# Reading a minibinder's interface with a BolA family protein

The target is a BolA family transcriptional regulator from Pseudomonadota: MQLDLITQIKTKLESCFNYSEVKVSGDGRHFQAVIVSDDFLNKNRIARHKMVYEALGKSMESEIHALSIKTYTVSEWTNIE

The starting design is a 66-residue minibinder: NNNPNEPGPPILLDGKAAGFSLREAQAILRRWRRFLREETDPENRAFLRLMIRPARRIVRAARRAQ

Predicted structure:
């Protein structure tokens, strides 16, 4: 059950972004995602949240309680360390 | 507030309090409201108002659970 939701979230995000990386984890109720995509270039944090929310769509509303996100451009991601 | 290594406030899709203490729910609501105070773009502000609704519901539900 939990693994199915992690896969569903990951697949949905992968289908909606030109991604370099999508990582999803969670405990069946609270989920975490890291999304690396240059689609986030020139977008502030709230615009990035909005993009992720819209990518998840209504079909996930009843399945996911809470999703914490970290969003990066490729350049931002390579500068982590 | 622009640090990508810090997660933003969680996206609350179903608006239910399960798994949040009152303190946690209040913190989530405060974070969304702070972003709304600082945001100027009308579409981003509309999104922030959309996120504040479930955060308020979670606070109400957590209060009832006390």
């Amino acid at each position: 059950m939990q693994l199915d939701l992690i896969t569903q979230i990951k697949t949905k995000l992968e289908s909606c972004f030109n991604y370099s990386e999508v990582k999803v984890s969670g405990d069946g109720r609270h989920f975490q995602a890291v999304i690396v995509s240059d689609d986030f270039l020139n977008k502030n944090r709230i615009a990035r949240h909005k993009m992720v929310y819209e990518a998840l769509g209504k079909s996930m509303e009843s399945e996911i309680h809470a999703l914490s996100i970290k969003t990066y451009t490729v350049s931002e991601w390579t500068n982590i360390e | 507030n622009n640090n990508p290594n810090e997660p933003g406030p969680p996206i609350l899709l179903d608006g239910k309090a399960a798994g949040f203490s009152l303190r946690e729910a209040q913190a989530i609501l405060r974070r969304w409201r702070r972003f709304l105070r600082e945001e100027t773009d009308p579409e981003n502000r509309a999104f922030l108002r959309l996120m504040i609704r479930p955060a308020r519901r979670i606070v109400r539900a957590a209060r009832r659970a006390q």

The site spans a target helix carrying R45, I46, H49, K50 and Y53, and the loop and strand around H65 and L67. The binder lays a long loop along that strand and sets two helices against the target's helix. All structures and outcomes here come from computation, not from experiment. Each mutant is made from the reference, the best design so far.

## 1. L13F

The binder's loop residue L13 rests against target E61 and I64, and its backbone hydrogen-bonds to H65. Is L13F likely to gain or lose affinity?

A gain is predicted, and this mutant becomes the reference. F13 keeps those contacts and also packs against target Y53, L56 and H65. The larger ring probably fills a hydrophobic hollow more completely.

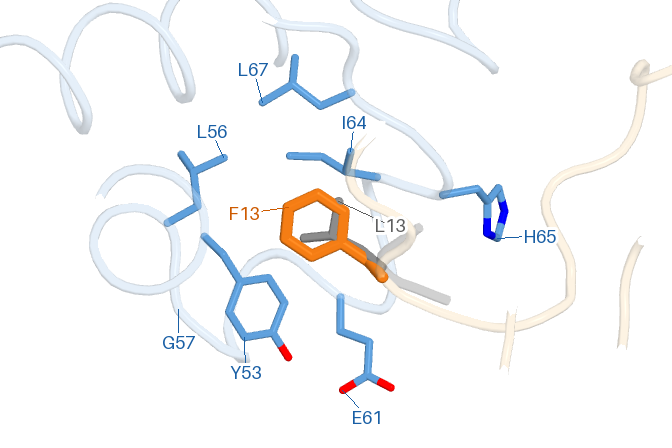
L13F near target Y53, L56, I64 and H65, with the old side chain gray, the new one orange and target residues blue. The close-ups each come from a single predicted structure, whose polar contacts are dashed; the discussion ignores those that don't recur across predictions.

## 2. F35V

F35, in the binder's first helix, lies against target R45 and I46. Could F35V cost the binder some grip?

Yes, the predicted grip loosens sharply. Valine still meets I46 but no longer reaches R45, which may explain the loss.

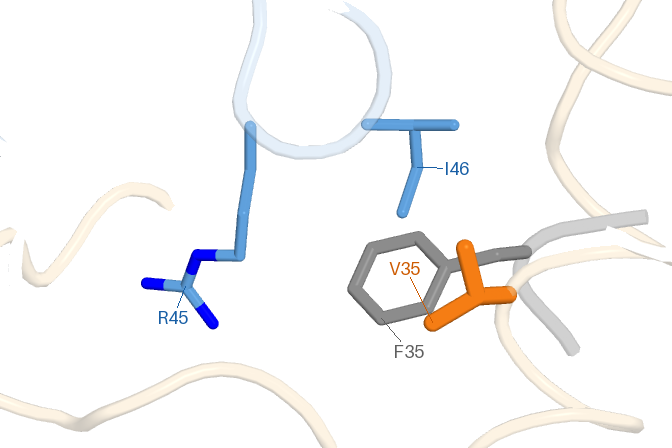
F35V beside target R45 and I46.

## 3. F13Q+R56E

The binder's F13 occupies the hollow, while its R56, in the second helix, has no lasting target contact. Is F13Q+R56E expected to improve, impair or maintain binding?

It is predicted to impair binding. Q13 hydrogen-bonds to the backbone of target E61 but leaves Y53, L56 and I64, and E56 stays clear of the target. Lost hydrophobic packing is a plausible cause, though this pair cannot separate the changes.

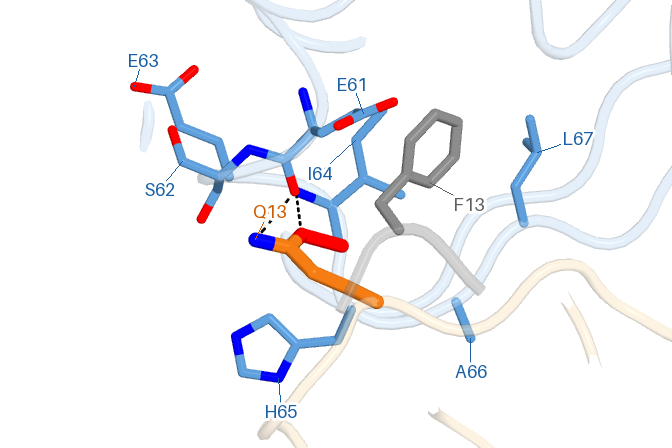
F13Q near target E61, I64 and H65.

## 4. I11Q

The binder's loop residue I11 packs among target H49, V52, Y53 and I69, with its backbone bonded to L67. Should we expect I11Q to gain or lose affinity?

Expect a loss. Glutamine hydrogen-bonds to H49 but gives up V52 and I69. Polar contacts seem a poor trade in this largely nonpolar pocket.

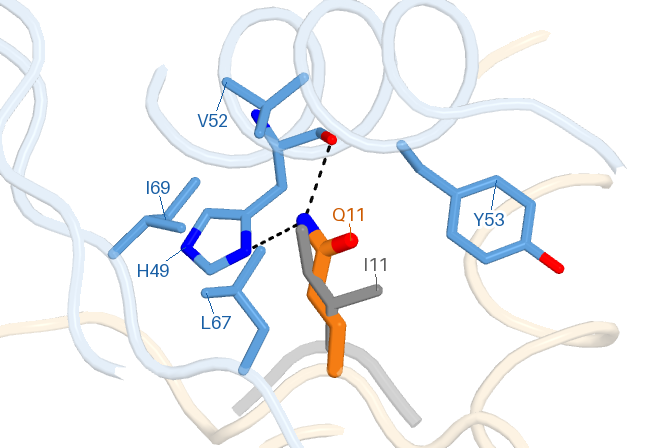
I11Q among target H49, V52, Y53 and I69.

## 5. F47P+L48G

In the binder's second helix, F47 touches target H49, K50 and Y53, and L48 touches I46. Could F47P+L48G weaken the hold?

Yes, the predicted hold is far weaker, and the binder cannot be placed reliably. Proline and glycine both tend to destabilize helices, so the pair may damage the fold as well as remove packing.

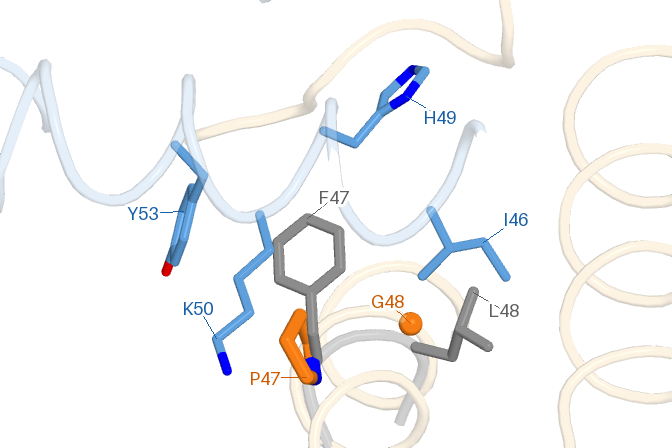
F47P+L48G near target I46, H49, K50 and Y53.

## 6. F13Q

Return to the binder's F13, nestled against target Y53, L56 and I64. What does F13Q do to predicted binding by itself?

The modelled binding weakens, even without R56E. Glutamine retains only target E61 and H65, while the binder's D14 loses H65 and its I11 loses V52. The ring appears to seat the neighboring loop too.

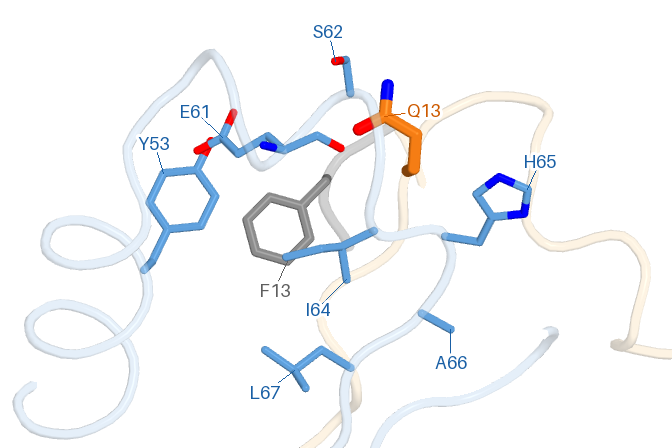
F13Q near target Y53, E61, I64 and H65.

## 7. D14S

The binder's loop residue D14 leans on target H65 and hydrogen-bonds to it. Will D14S gain or lose affinity?

Neither is predicted, so the reference stays. Serine keeps the hydrogen bond without the packing, suggesting that a negative charge is unnecessary here.

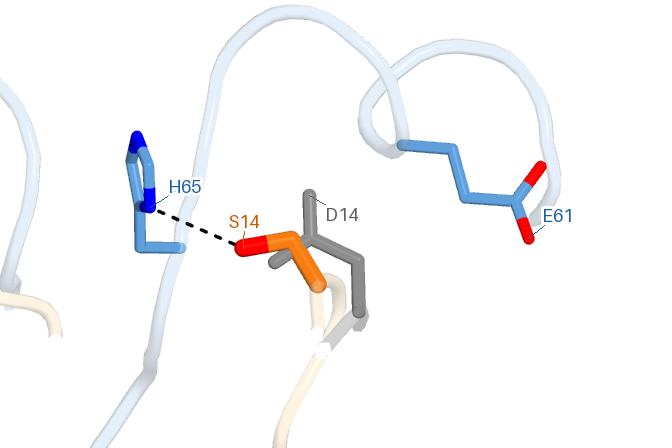
D14S beside target E61 and H65.

## 8. D14E

Consider the same aspartate, bonded to target H65. Could lengthening it with D14E loosen the grip?

No, the predicted grip stays about as before. Glutamate leaves H65 and only grazes target E61, so even the hydrogen bond seems dispensable.

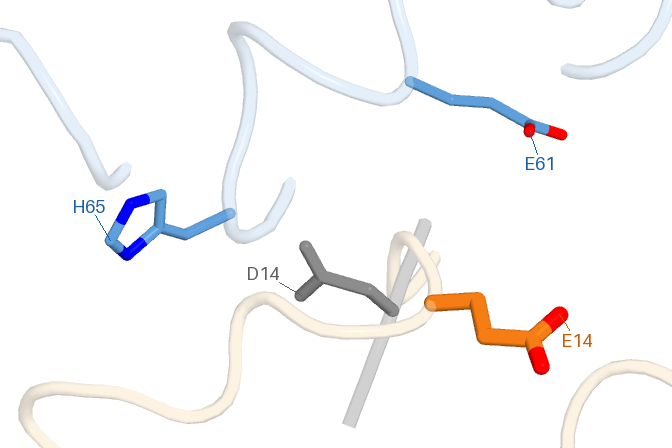
D14E beside target E61 and H65.

## 9. N5Q+F35D

In the reference, the binder's loop residue N5 only brushes target K70, Y72 and I80, while F35 covers R45 and I46. Is N5Q+F35D expected to improve, impair or maintain binding?

It is predicted to improve binding, and both changes enter the reference. Q5 makes no stable contact, whereas D35 forms a salt bridge with R45 and still touches I46. Charge pairing is an attractive explanation, but neither change is tested alone.

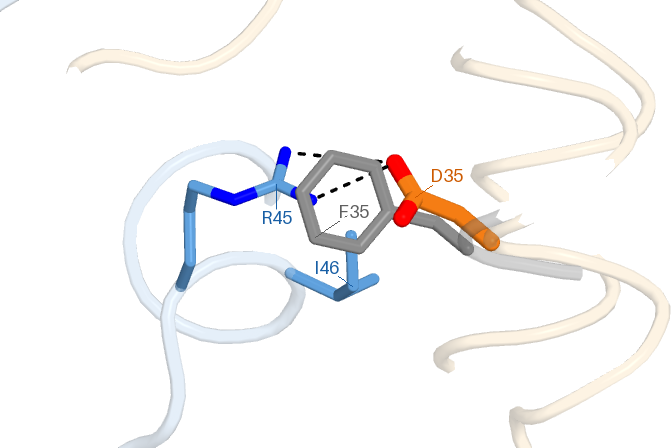
F35D beside target R45 and I46.

## 10. P10A

The binder's loop residue P10 sits against target S68. Which way is P10A likely to move affinity?

The prediction is downward. Alanine only skims target L67 and S68. The binder's P9 also loses its backbone hydrogen bond to H49, and I11 slips from V52 and I69. Proline's rigidity probably holds these neighbors in place.

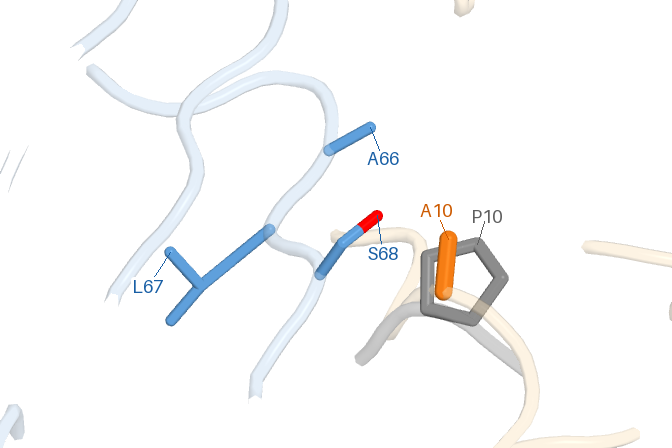
P10A near target A66, L67 and S68.

## 11. D14S

The binder's D14 still contacts target H65. Could D14S cost some grip in the updated reference?

No, the modelled grip is again about the same. Serine keeps the hydrogen bond, and D14 stays in the reference.

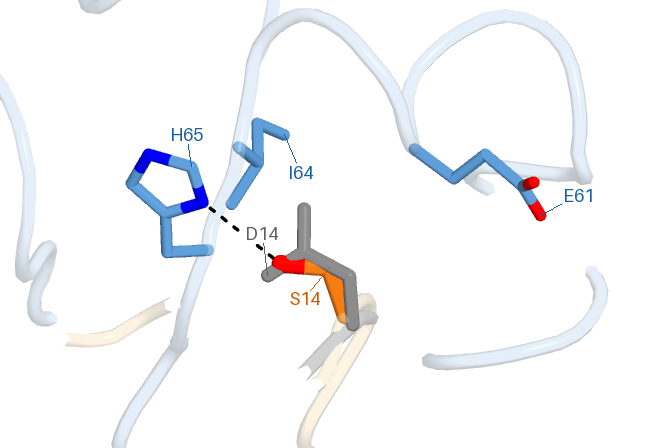
D14S near target E61, I64 and H65.

## 12. P54L

P54 lies in the binder's second helix, with no persistent target contact. Will P54L help, hurt or preserve binding?

It is predicted to help, and joins the reference. L54 has no steady contact either, but the binder's L50 regains packing against target Y53 that it lost with N5Q+F35D. Removing a proline may let the helix form more regularly.

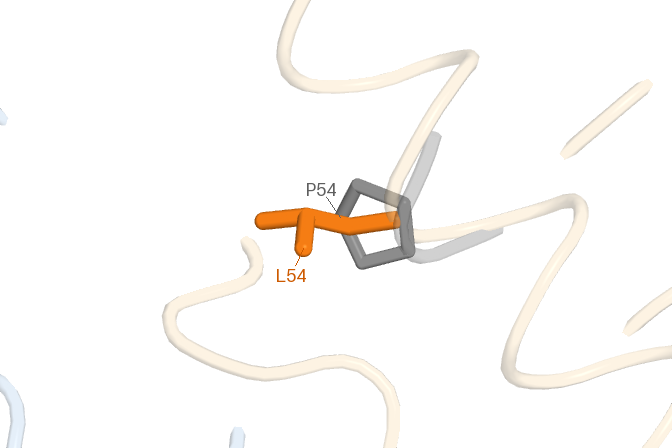
P54L, with no target residue close enough to be drawn.

## 13. A18K+D35T

The binder's loop residue A18 touches target R29 and bonds to H30 through its backbone, while D35 pairs with R45. Is A18K+D35T likely to gain or lose affinity?

A large loss is predicted. K18 leaves R29 and H30, its backbone bonding to H65 instead, and T35 keeps only I46. Repulsion between lysine and R29, the missing salt bridge, or both could be responsible.

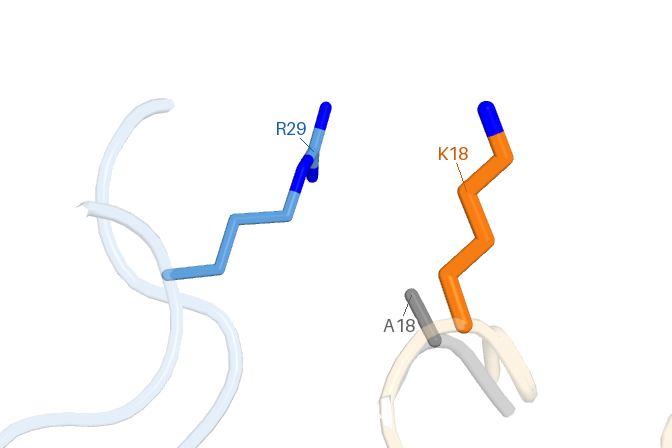
A18K beside target R29.

## 14. F20Y

The binder's loop residue F20 lies on target H30 and A66. Could F20Y loosen its hold?

No, the computed hold is about unchanged, and the reference stays. Tyrosine makes the same contacts, so its hydroxyl seems tolerated without adding anything.

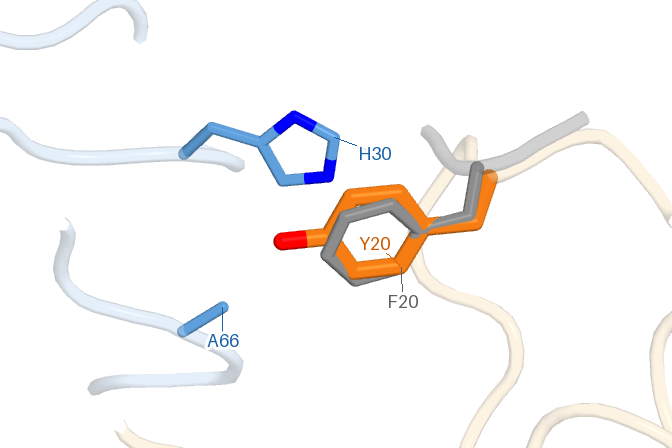
F20Y against target H30 and A66.

## 15. I11F+E43D

The binder's I11 occupies the pocket by target V52 and I69, and its E43, in the second helix, forms a salt bridge with K50. How should I11F+E43D affect binding?

It is predicted to impair binding severely. F11 adds packing against target L67, but the binder's P9, F13 and A18 all lose contacts, and D43 hardly reaches K50. An oversized ring may displace the loop, although the changes are not separated.

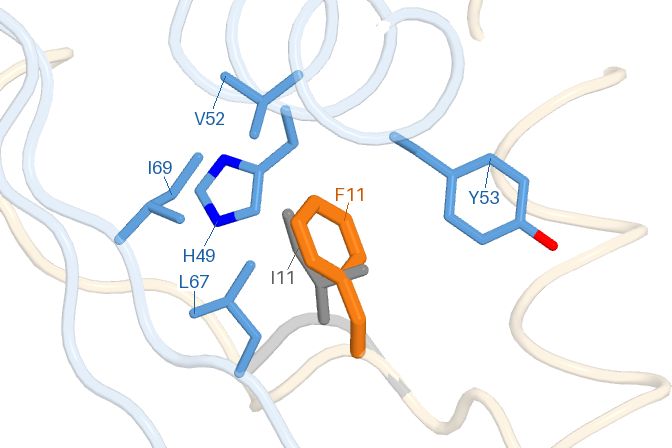
I11F among target H49, V52, Y53, L67 and I69.

## 16. E43K

Take the binder's E43 again, paired with target K50. Does reversing the charge with E43K gain or lose affinity?

The computed affinity holds about level, and E43 stays. The salt bridge disappears, while the binder's Q5 and P7 pick up target Y72 and K70. The bridge appears expendable, which points toward I11F in the previous mutant without proving it.

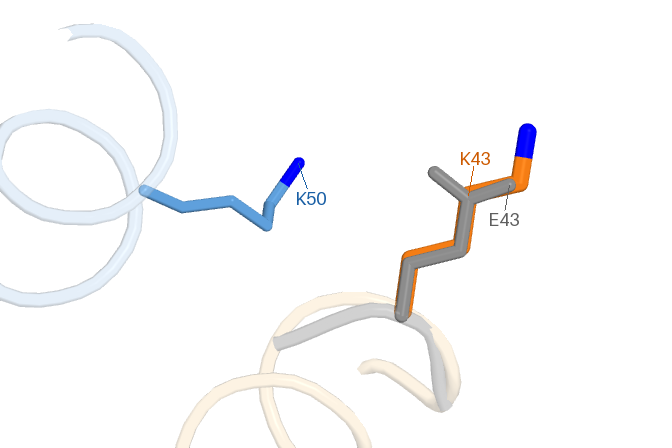
E43K beside target K50.

## 17. F47M

The binder's F47 spans target H49, K50 and Y53. Could F47M cost some grip?

Yes, the predicted grip loosens. Methionine keeps H49 and K50 but loses Y53, suggesting that contact between the aromatic rings matters.

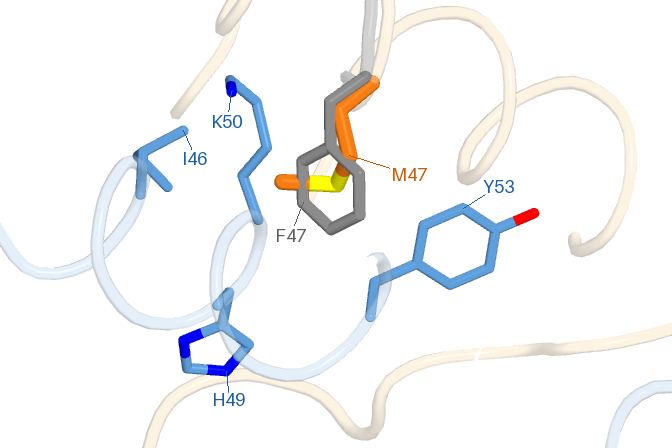
F47M near target I46, H49, K50 and Y53.

## What does this target want?

The best design carries N5Q+L13F+F35D+P54L. It is predicted to bind far better than the start, with a confidently modelled interface: NNNPQEPGPPILFDGKAAGFSLREAQAILRRWRRDLREETDPENRAFLRLMIRLARRIVRAARRAQ

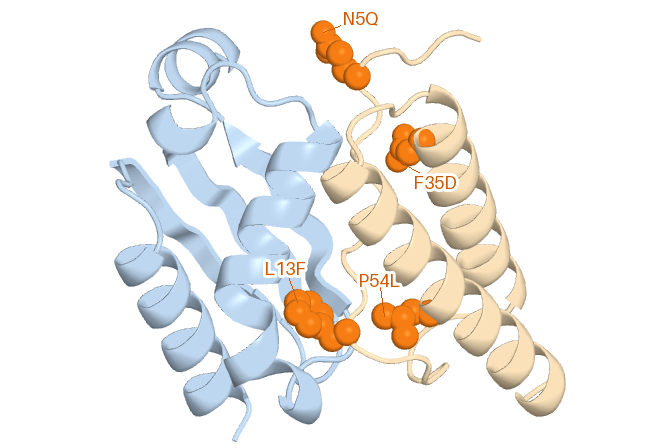
The final complex, with the target pale blue, the binder pale orange and side chains that differ from the start as orange spheres.

The predictions favor a binder loop whose backbone bonds to target H65 and L67, with P10 to stiffen it, isoleucine at 11 by target V52 and I69, and phenylalanine at 13 by target Y53, L56 and I64. In the binder's helices, they favor F47 against target Y53 and leucine over proline at 54. Aspartate at 35 pairs with target R45, though its support comes only from paired changes.

Binder positions 14 and 43 look more permissive, and 20 accepts phenylalanine or tyrosine. The predictions argue against glutamine at 11 or 13, alanine at 10, valine at 35 and methionine at 47. With less certainty about the individual changes, they also discourage phenylalanine at 11, lysine at 18, threonine at 35 and helix-breaking residues at 47 and 48.